Interviewer: The target is an AdoMet activation domain-containing protein from a Clostridia bacterium, possibly just one domain of it: MNHTDVLYREIEPKRLVPDERELAARLGGGCMILSADESLEELYEIMRPRYSAVRVPVSYEDSAVLIDGYRIESEGLMKNLSGAAEAYLIAVTLGTEVDTYLHRLGFLSGARRFAADAVASALAEALVCLADRELSCSLDCRPRFSPGYGDLPLSYQEVLLERVNGESLLGIRLTDTSFMLPSKSITAIMGIM

The starting design is a 92-residue minibinder: GDEDERRVFRTLENAYRFFAAQIREEEDEAEILKLVRDLAEVAGLILLSAGVPEDAVDDFQSRFLERNRKANPRELRPFDREEVLEALRARQ

Predicted starting complex, target first:
């Protein structure tokens, strides 16, 4: 059953600019960066960046956080939220064509696939940062905190995705090993003070 | 300096994890061997970009491939820290 309070946005690909420092950290400098520029142009033509989000109430018990009534035992999340009474639940994706592109590129060159994967990851990060900025406009928000980081159970990923209509709006599914498909997808919780 | 060194190690670790993950999902031994060679190539490019001379890069790649040649194909050997430091010391 799809939730009717979920915000959905499609984003023009060229609005996503990969952070040069992140690319340098992932790839080093030099010729790997040149390969990354070529892949960036190709990725712009095939990606379909989108996000969904919902603003939900947050409350607290002694050892747990309740996000939209769902009880989570996570000290890291509790510290990150810092007493916030609401949060955004966010999911973003670059779409399945990116996965297809990366797979095909691997037939030609493992080095090109490695560089292109780094570019795609930086673009996914740019997308979630764009979503953060749009959602936090005129609000005092906490830094993002994602399922699977710190002591926040990865099992919350499925709950978050259901709440933001991740499958119906974004096409995001979880594999048997709890990875997201499309692979360049990100989920997060963003506390609102 | 120490910052350049940390960046190279971080980048090599990223490459290792990327290829190790693919190897774990691969069943074809010929494809696994290709992935090991691809990782060696990527490592070489990372070192070249850091200013390591080509002969030192070749030596590094050869040592890495030798360690992996006789290993279980599914158990990708990590990069050796001392070999990375040796390659970085060859810069001028």
């Amino acid at each position: 059953m799809n939730h009717t309070d979920v915000l959905y946005r499609e984003i023009e690909p060229k609005r996503l600019v990969p952070d040069e420092r992140e690319l340098a950290a992932r790839l080093g400098g030099g010729c790997m960066i040149l390969s990354a520029d070529e892949s960036l142009e190709e990725l712009y033509e095939i990606m379909r960046p989108r996000y969904s989000a919902v603003r939900v109430p947050v409350s607290y018990e002694d050892s747990a956080v309740l996000i939209d009534g769902y009880r989570i035992e996570s000290e890291g999340l509790m510290k990150n939220l810092s007493g916030a009474a609401e949060a955004y639940l966010i999911a973003v994706t670059l779409g399945t064509e990116v996965d297809t592109y990366l797979h095909r590129l691997g037939f030609l060159s493992g080095a090109r696939r490695f560089a292109a994967d780094a570019v795609a990851s930086a673009l996914a990060e740019a997308l979630v940062c764009l979503a953060d900025r749009e959602l936090s406009c005129s609000l005092d928000c906490r830094p993002r905190f994602s399922p699977g980081y710190g002591d926040l159970p990865l099992s919350y990923q499925e709950v978050l995705l259901e709440r933001v209509n991740g499958e119906s709006l974004l096409g995001i599914r979880l594999t048997d090993t709890s990875f997201m498909l499309p692979s360049k997808s990100i989920t997060a919780i963003m506390g609102i003070m | 300096g120490d910052e350049d060194e940390r960046r190279v190690f971080r980048t090599l670790e990223n490459a290792y994890r990327f290829f190790a993950a693919q190897i774990r999902e691969e069943e074809d031994e010929a494809e696994i061997l290709k992935l090991v060679r691809d990782l060696a190539e990527v490592a070489g490019l990372i070192l070249l970009s850091a200013g390591v001379p080509e002969d030192a890069v070749d030596d590094f790649q050869s040592r890495f491939l030798e360690r992996n040649r006789k290993a279980n194909p599914r158990e990708l050997r990590p990069f050796d820290r001392e070999e990375v430091l040796e390659a970085l010391r060859a810069r001028q």

Where do they meet?

Designer: The binder's first two helices face two stretches of the target. One runs from Ala24 to Met32 and includes a glycine loop; the other is helical and presents Gly106, Gly110, Ala111, Arg113, Phe114 and Asp117. All structures and effects here are computed, and none is confirmed by experiment. Each candidate carries mutations in the template, the best binder so far.

Interviewer: What do Phe19Leu and Glu41Gln do?

Designer: Predicted affinity is far lower, with no reliable binding pose. In the template, Phe19 rests against the target's Gly110 and Phe114, while Glu41 only grazes its Ala111. Glycine leaves backbone exposed, which a flat ring may cover better than leucine.

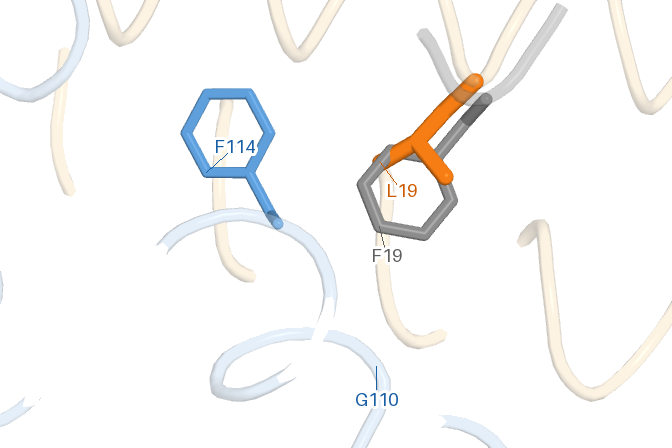
Phe19Leu overlaid on the template's pose near the target's Gly110 and Phe114, with the old side chain gray, the new one orange and target residues blue. Each close-up shows one of several predicted models, with close polar atoms joined by dashes; some don't hold up in repeat predictions, and the text doesn't count them.

Interviewer: What about Thr11Glu, Phe19Glu and Val42Ala?

Designer: Predicted binding is greatly reduced, and the binder cannot be placed with confidence. Thr11 normally touches the target's Leu27, and Val42 its Ala111 and Phe114. Adding two charges and shrinking a side chain probably all suit these nonpolar surfaces poorly.

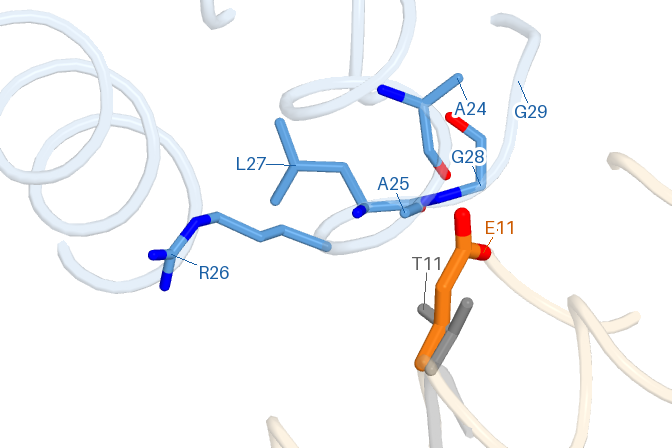
Thr11Glu overlaid on the template's pose, beside target residues Ala24 through Gly29.

Interviewer: And Val42Ala with Leu45Met?

Designer: Predicted affinity is lower. Ala42 keeps the target's Ala111 but no longer reaches Phe114. Met45 retains the target's Met32 and trades Cys31 for Ala111. The binder's Glu41 gains hydrogen bonds to the target's Ser109 and Gly110 backbone, which apparently do not make up for the lost packing.

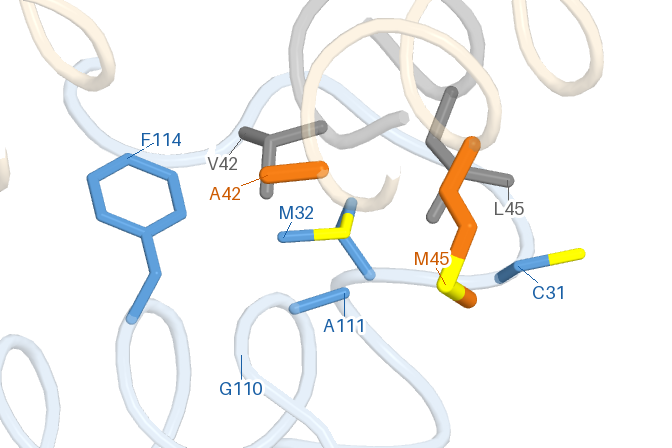
Leu45Met and Val42Ala with the target's Cys31, Met32, Gly110, Ala111 and Phe114.

Interviewer: How do Gln22Phe and Asp38Gly fare?

Designer: Much lower predicted affinity, and no dependable pose. Gln22 hydrogen-bonds to the target's Arg113, which phenylalanine cannot do. Asp38 lies against the target's Gly110, and glycine removes that side chain while possibly loosening helix 2.

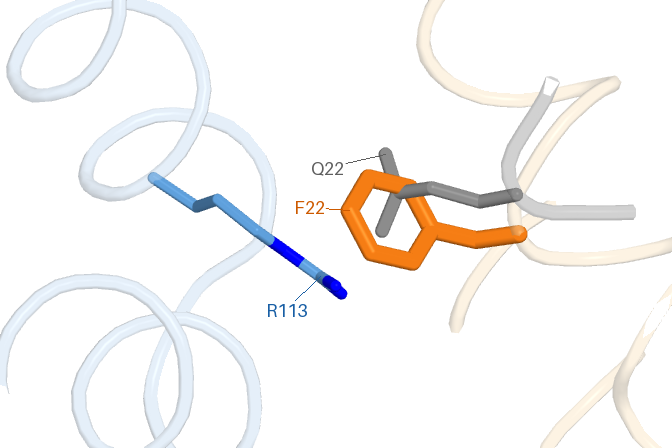
Gln22Phe beside the target's Arg113.

Interviewer: Suppose we combine Lys34Thr, Asp38Ser and Val42His?

Designer: Predicted binding is sharply reduced, leaving the pose uncertain. Threonine is probably too short for Lys34's hydrogen bond to the backbone of the target's Gly106. Serine offers less to pack with, and histidine brings a polar ring to valine's nonpolar spot. Any of these could contribute.

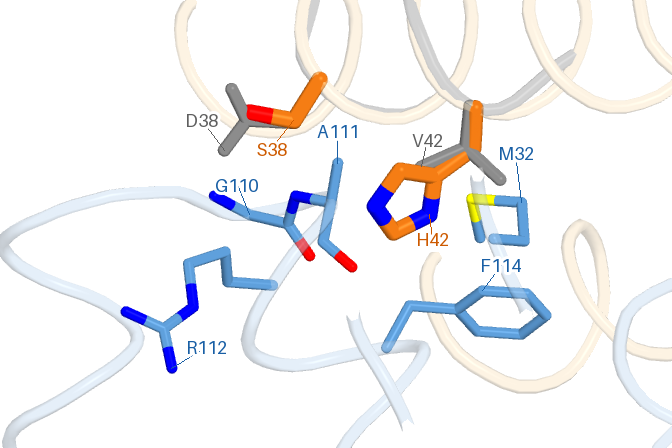
Val42His and Asp38Ser overlaid on the template's pose, with the target's Met32, Gly110, Ala111, Arg112 and Phe114.

Interviewer: What happens with Ala15Gly and Phe18Ala?

Designer: Predicted affinity is far lower, and no convincing complex emerges. Ala15 touches the target's Phe114, and Phe18 spans its Arg113, Phe114 and Asp117. Trimming both likely strips away much of the cover around Phe114.

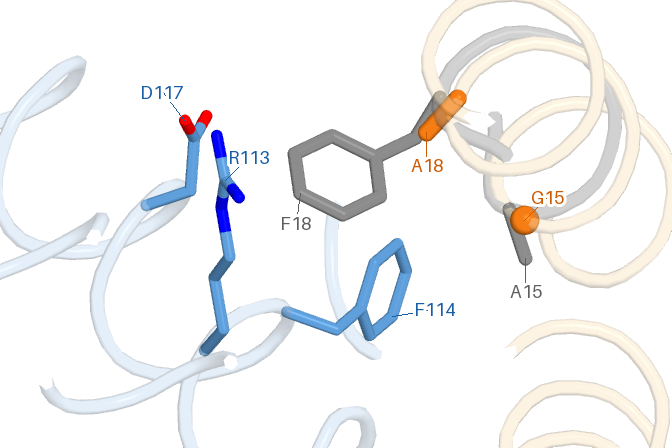
Phe18Ala and Ala15Gly with the target's Arg113, Phe114 and Asp117.

Interviewer: And Phe19Leu paired with Ser49Asn?

Designer: Predicted binding is heavily reduced, without a trustworthy pose. Ser49 hydrogen-bonds to the backbone of the target's Gly29, where asparagine may fit less well. Both Phe19Leu candidates fare badly, which casts suspicion on losing the ring, though neither isolates it.

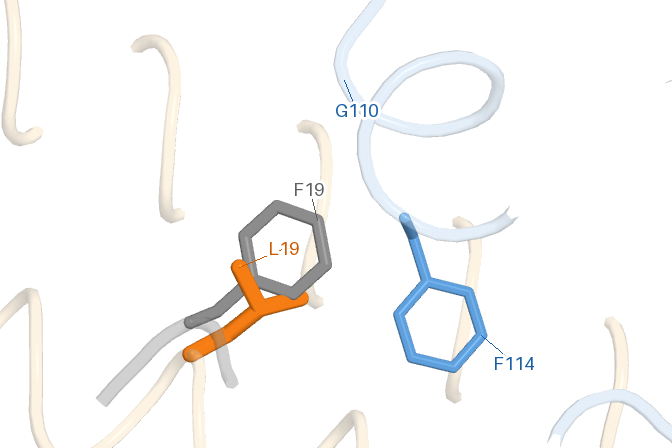
Phe19Leu overlaid on the template's pose, against the target's Gly110 and Phe114.

Interviewer: What comes of Ala15Val and Ile46Pro?

Designer: A much lower predicted affinity, with the binder's placement unresolved. Valine may crowd the target's Phe114. Ile46 makes no lasting target contact, but proline within helix 2 could distort it, so this says little about valine alone.

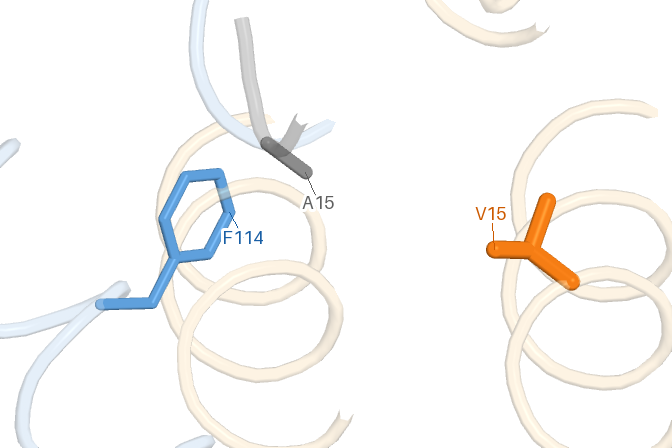
Ala15Val overlaid on the template's pose, next to the target's Phe114.

Interviewer: How about Glu31Ala and Leu48Glu?

Designer: Predicted binding is improved, and this candidate becomes the template. Neither helix 2 position holds a steady contact with the target before or after, so the contacts do not explain the gain.

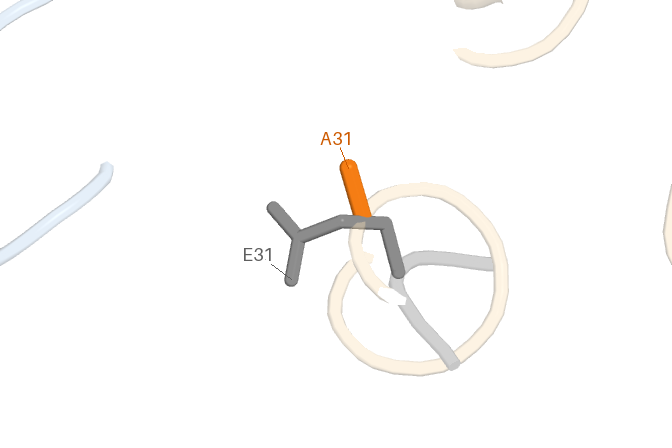
Glu31Ala, with no target residue close enough to be drawn.

Interviewer: And Phe18Leu with Val42Thr?

Designer: Predicted affinity is far lower, and the pose is unreliable. Leucine lacks Phe18's broad face for the target's Arg113 and Phe114. Threonine keeps valine's shape but puts a hydroxyl against the target's Ala111 and Phe114, where it may lack a partner.

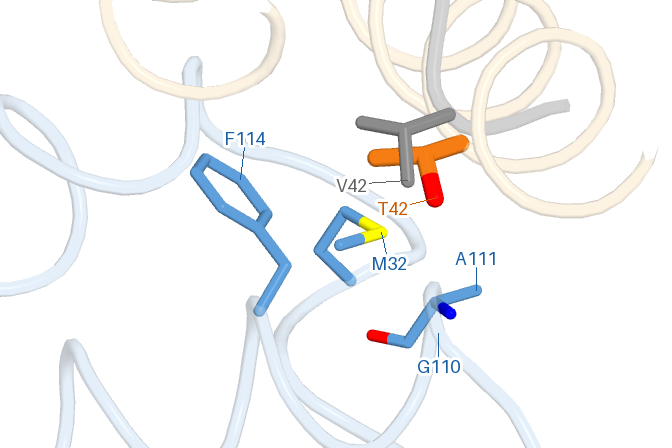
Val42Thr with the target's Met32, Gly110, Ala111 and Phe114.

Interviewer: What do Arg7Leu, Phe18Ile and Lys34Ala give?

Designer: Greatly reduced predicted binding and no credible pose. Arg7 only brushes the target's Gly28, so the likelier causes are losing Phe18's ring and Lys34's hydrogen bond to the target's Gly106.

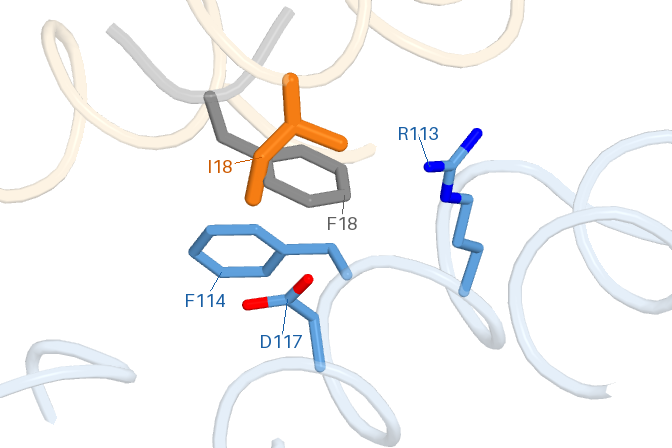
Phe18Ile with the target's Arg113, Phe114 and Asp117.

Interviewer: What about Phe9Met and Thr11Pro?

Designer: Predicted affinity is higher, and both carry forward into the template. Where Thr11 touches the target's Leu27, Pro11 also reaches its Arg26 and Gly28. The compact ring may fit snugly where that target helix gives way to loop. Position 9 has no steady contact either way, though its share cannot be separated.

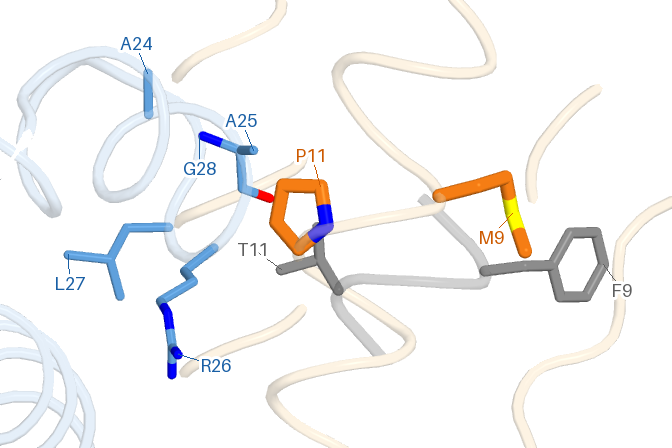
Thr11Pro and Phe9Met with target residues Ala24 through Gly28.

Interviewer: And Leu33Asp, Ala43Gly and Val57Ile?

Designer: Predicted binding is improved, so all three join the template. The first two sit in helix 2 and the third in helix 3, with no sustained target contact before or after. The contacts offer no explanation.

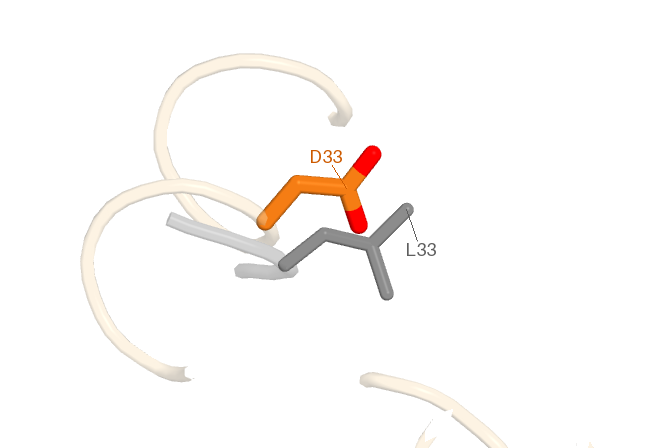
Leu33Asp, with no target residue near enough to be shown.

Interviewer: How do Ala15Phe and Glu41Ile fare?

Designer: Predicted affinity is much lower, with no pose to trust. Phenylalanine probably overfills the space Ala15 occupies beside the target's Phe114. Isoleucine also removes a charge at the interface's edge near the target's Ala111, which may contribute.

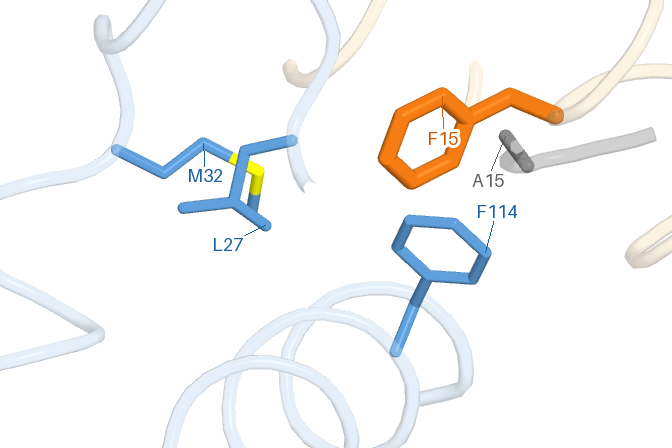
Ala15Phe with the target's Leu27, Met32 and Phe114.

Interviewer: What happens with Asn14Asp and Phe19Trp?

Designer: Predicted binding is reduced. Trp19 still packs against the target's Gly110 and Phe114. Asp14, however, loses Asn14's hydrogen bond to the backbone of the target's Ala25, plausibly because it lacks a donor, and only skims Arg26 and Phe114. The binder's Pro11 loses the target's Gly28, while its Arg10 gains a salt bridge to the target's Glu22. Either mutation could be responsible.

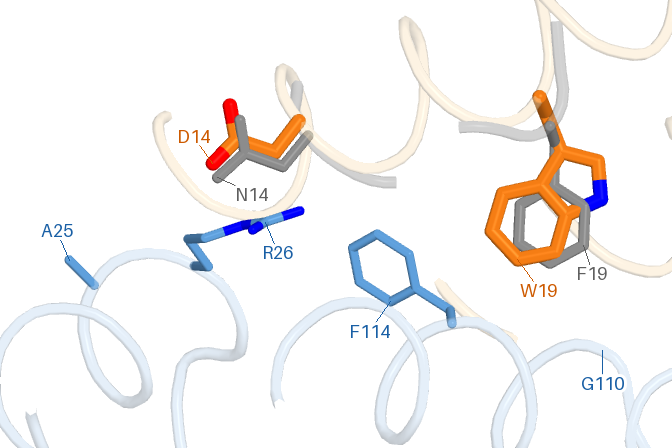
Phe19Trp and Asn14Asp with the target's Ala25, Arg26, Gly110 and Phe114.

Interviewer: Which design is best overall?

Designer: The one carrying Phe9Met, Thr11Pro, Glu31Ala, Leu33Asp, Ala43Gly, Leu48Glu and Val57Ile. Its predicted affinity is far higher than the starting design's, and its modelled interface is confident. Its sequence is: GDEDERRVMRPLENAYRFFAAQIREEEDEAAIDKLVRDLAEVGGLILESAGVPEDAIDDFQSRFLERNRKANPRELRPFDREEVLEALRARQ

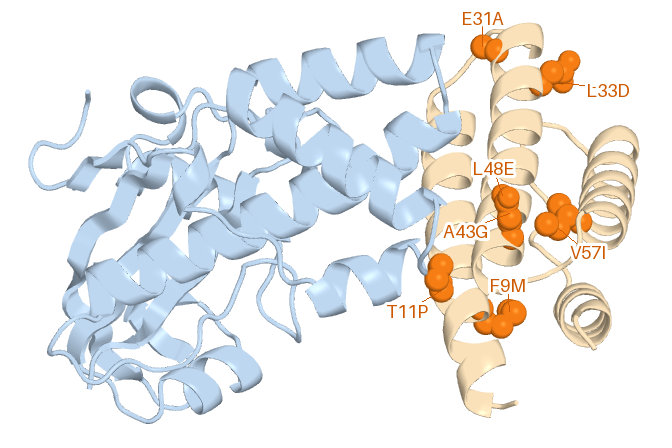
The whole final complex, with the target pale blue, the binder pale orange and side chains that differ from the start as orange spheres.

Interviewer: So what does this target want from a binder?

Designer: The predictions favor a nonpolar cradle around the target's Phe114: aromatic rings at binder positions 18 and 19, a small alanine at 15 and valine at 42. Around it, they favor keeping Asn14, Gln22 and Lys34 to hydrogen-bond with the target's Ala25, Arg113 and Gly106, and Asp38 against its Gly110. Along the target's Ala25 to Met32 stretch, the binder's Arg10, Pro11, Leu45 and Ser49 supply packing.

They disfavor replacing those rings with aliphatic or charged side chains, resizing position 15, shrinking or adding polarity at 42, and removing the hydrogen-bonding groups. Since mutations always come in combination here, each of these preferences is an inference.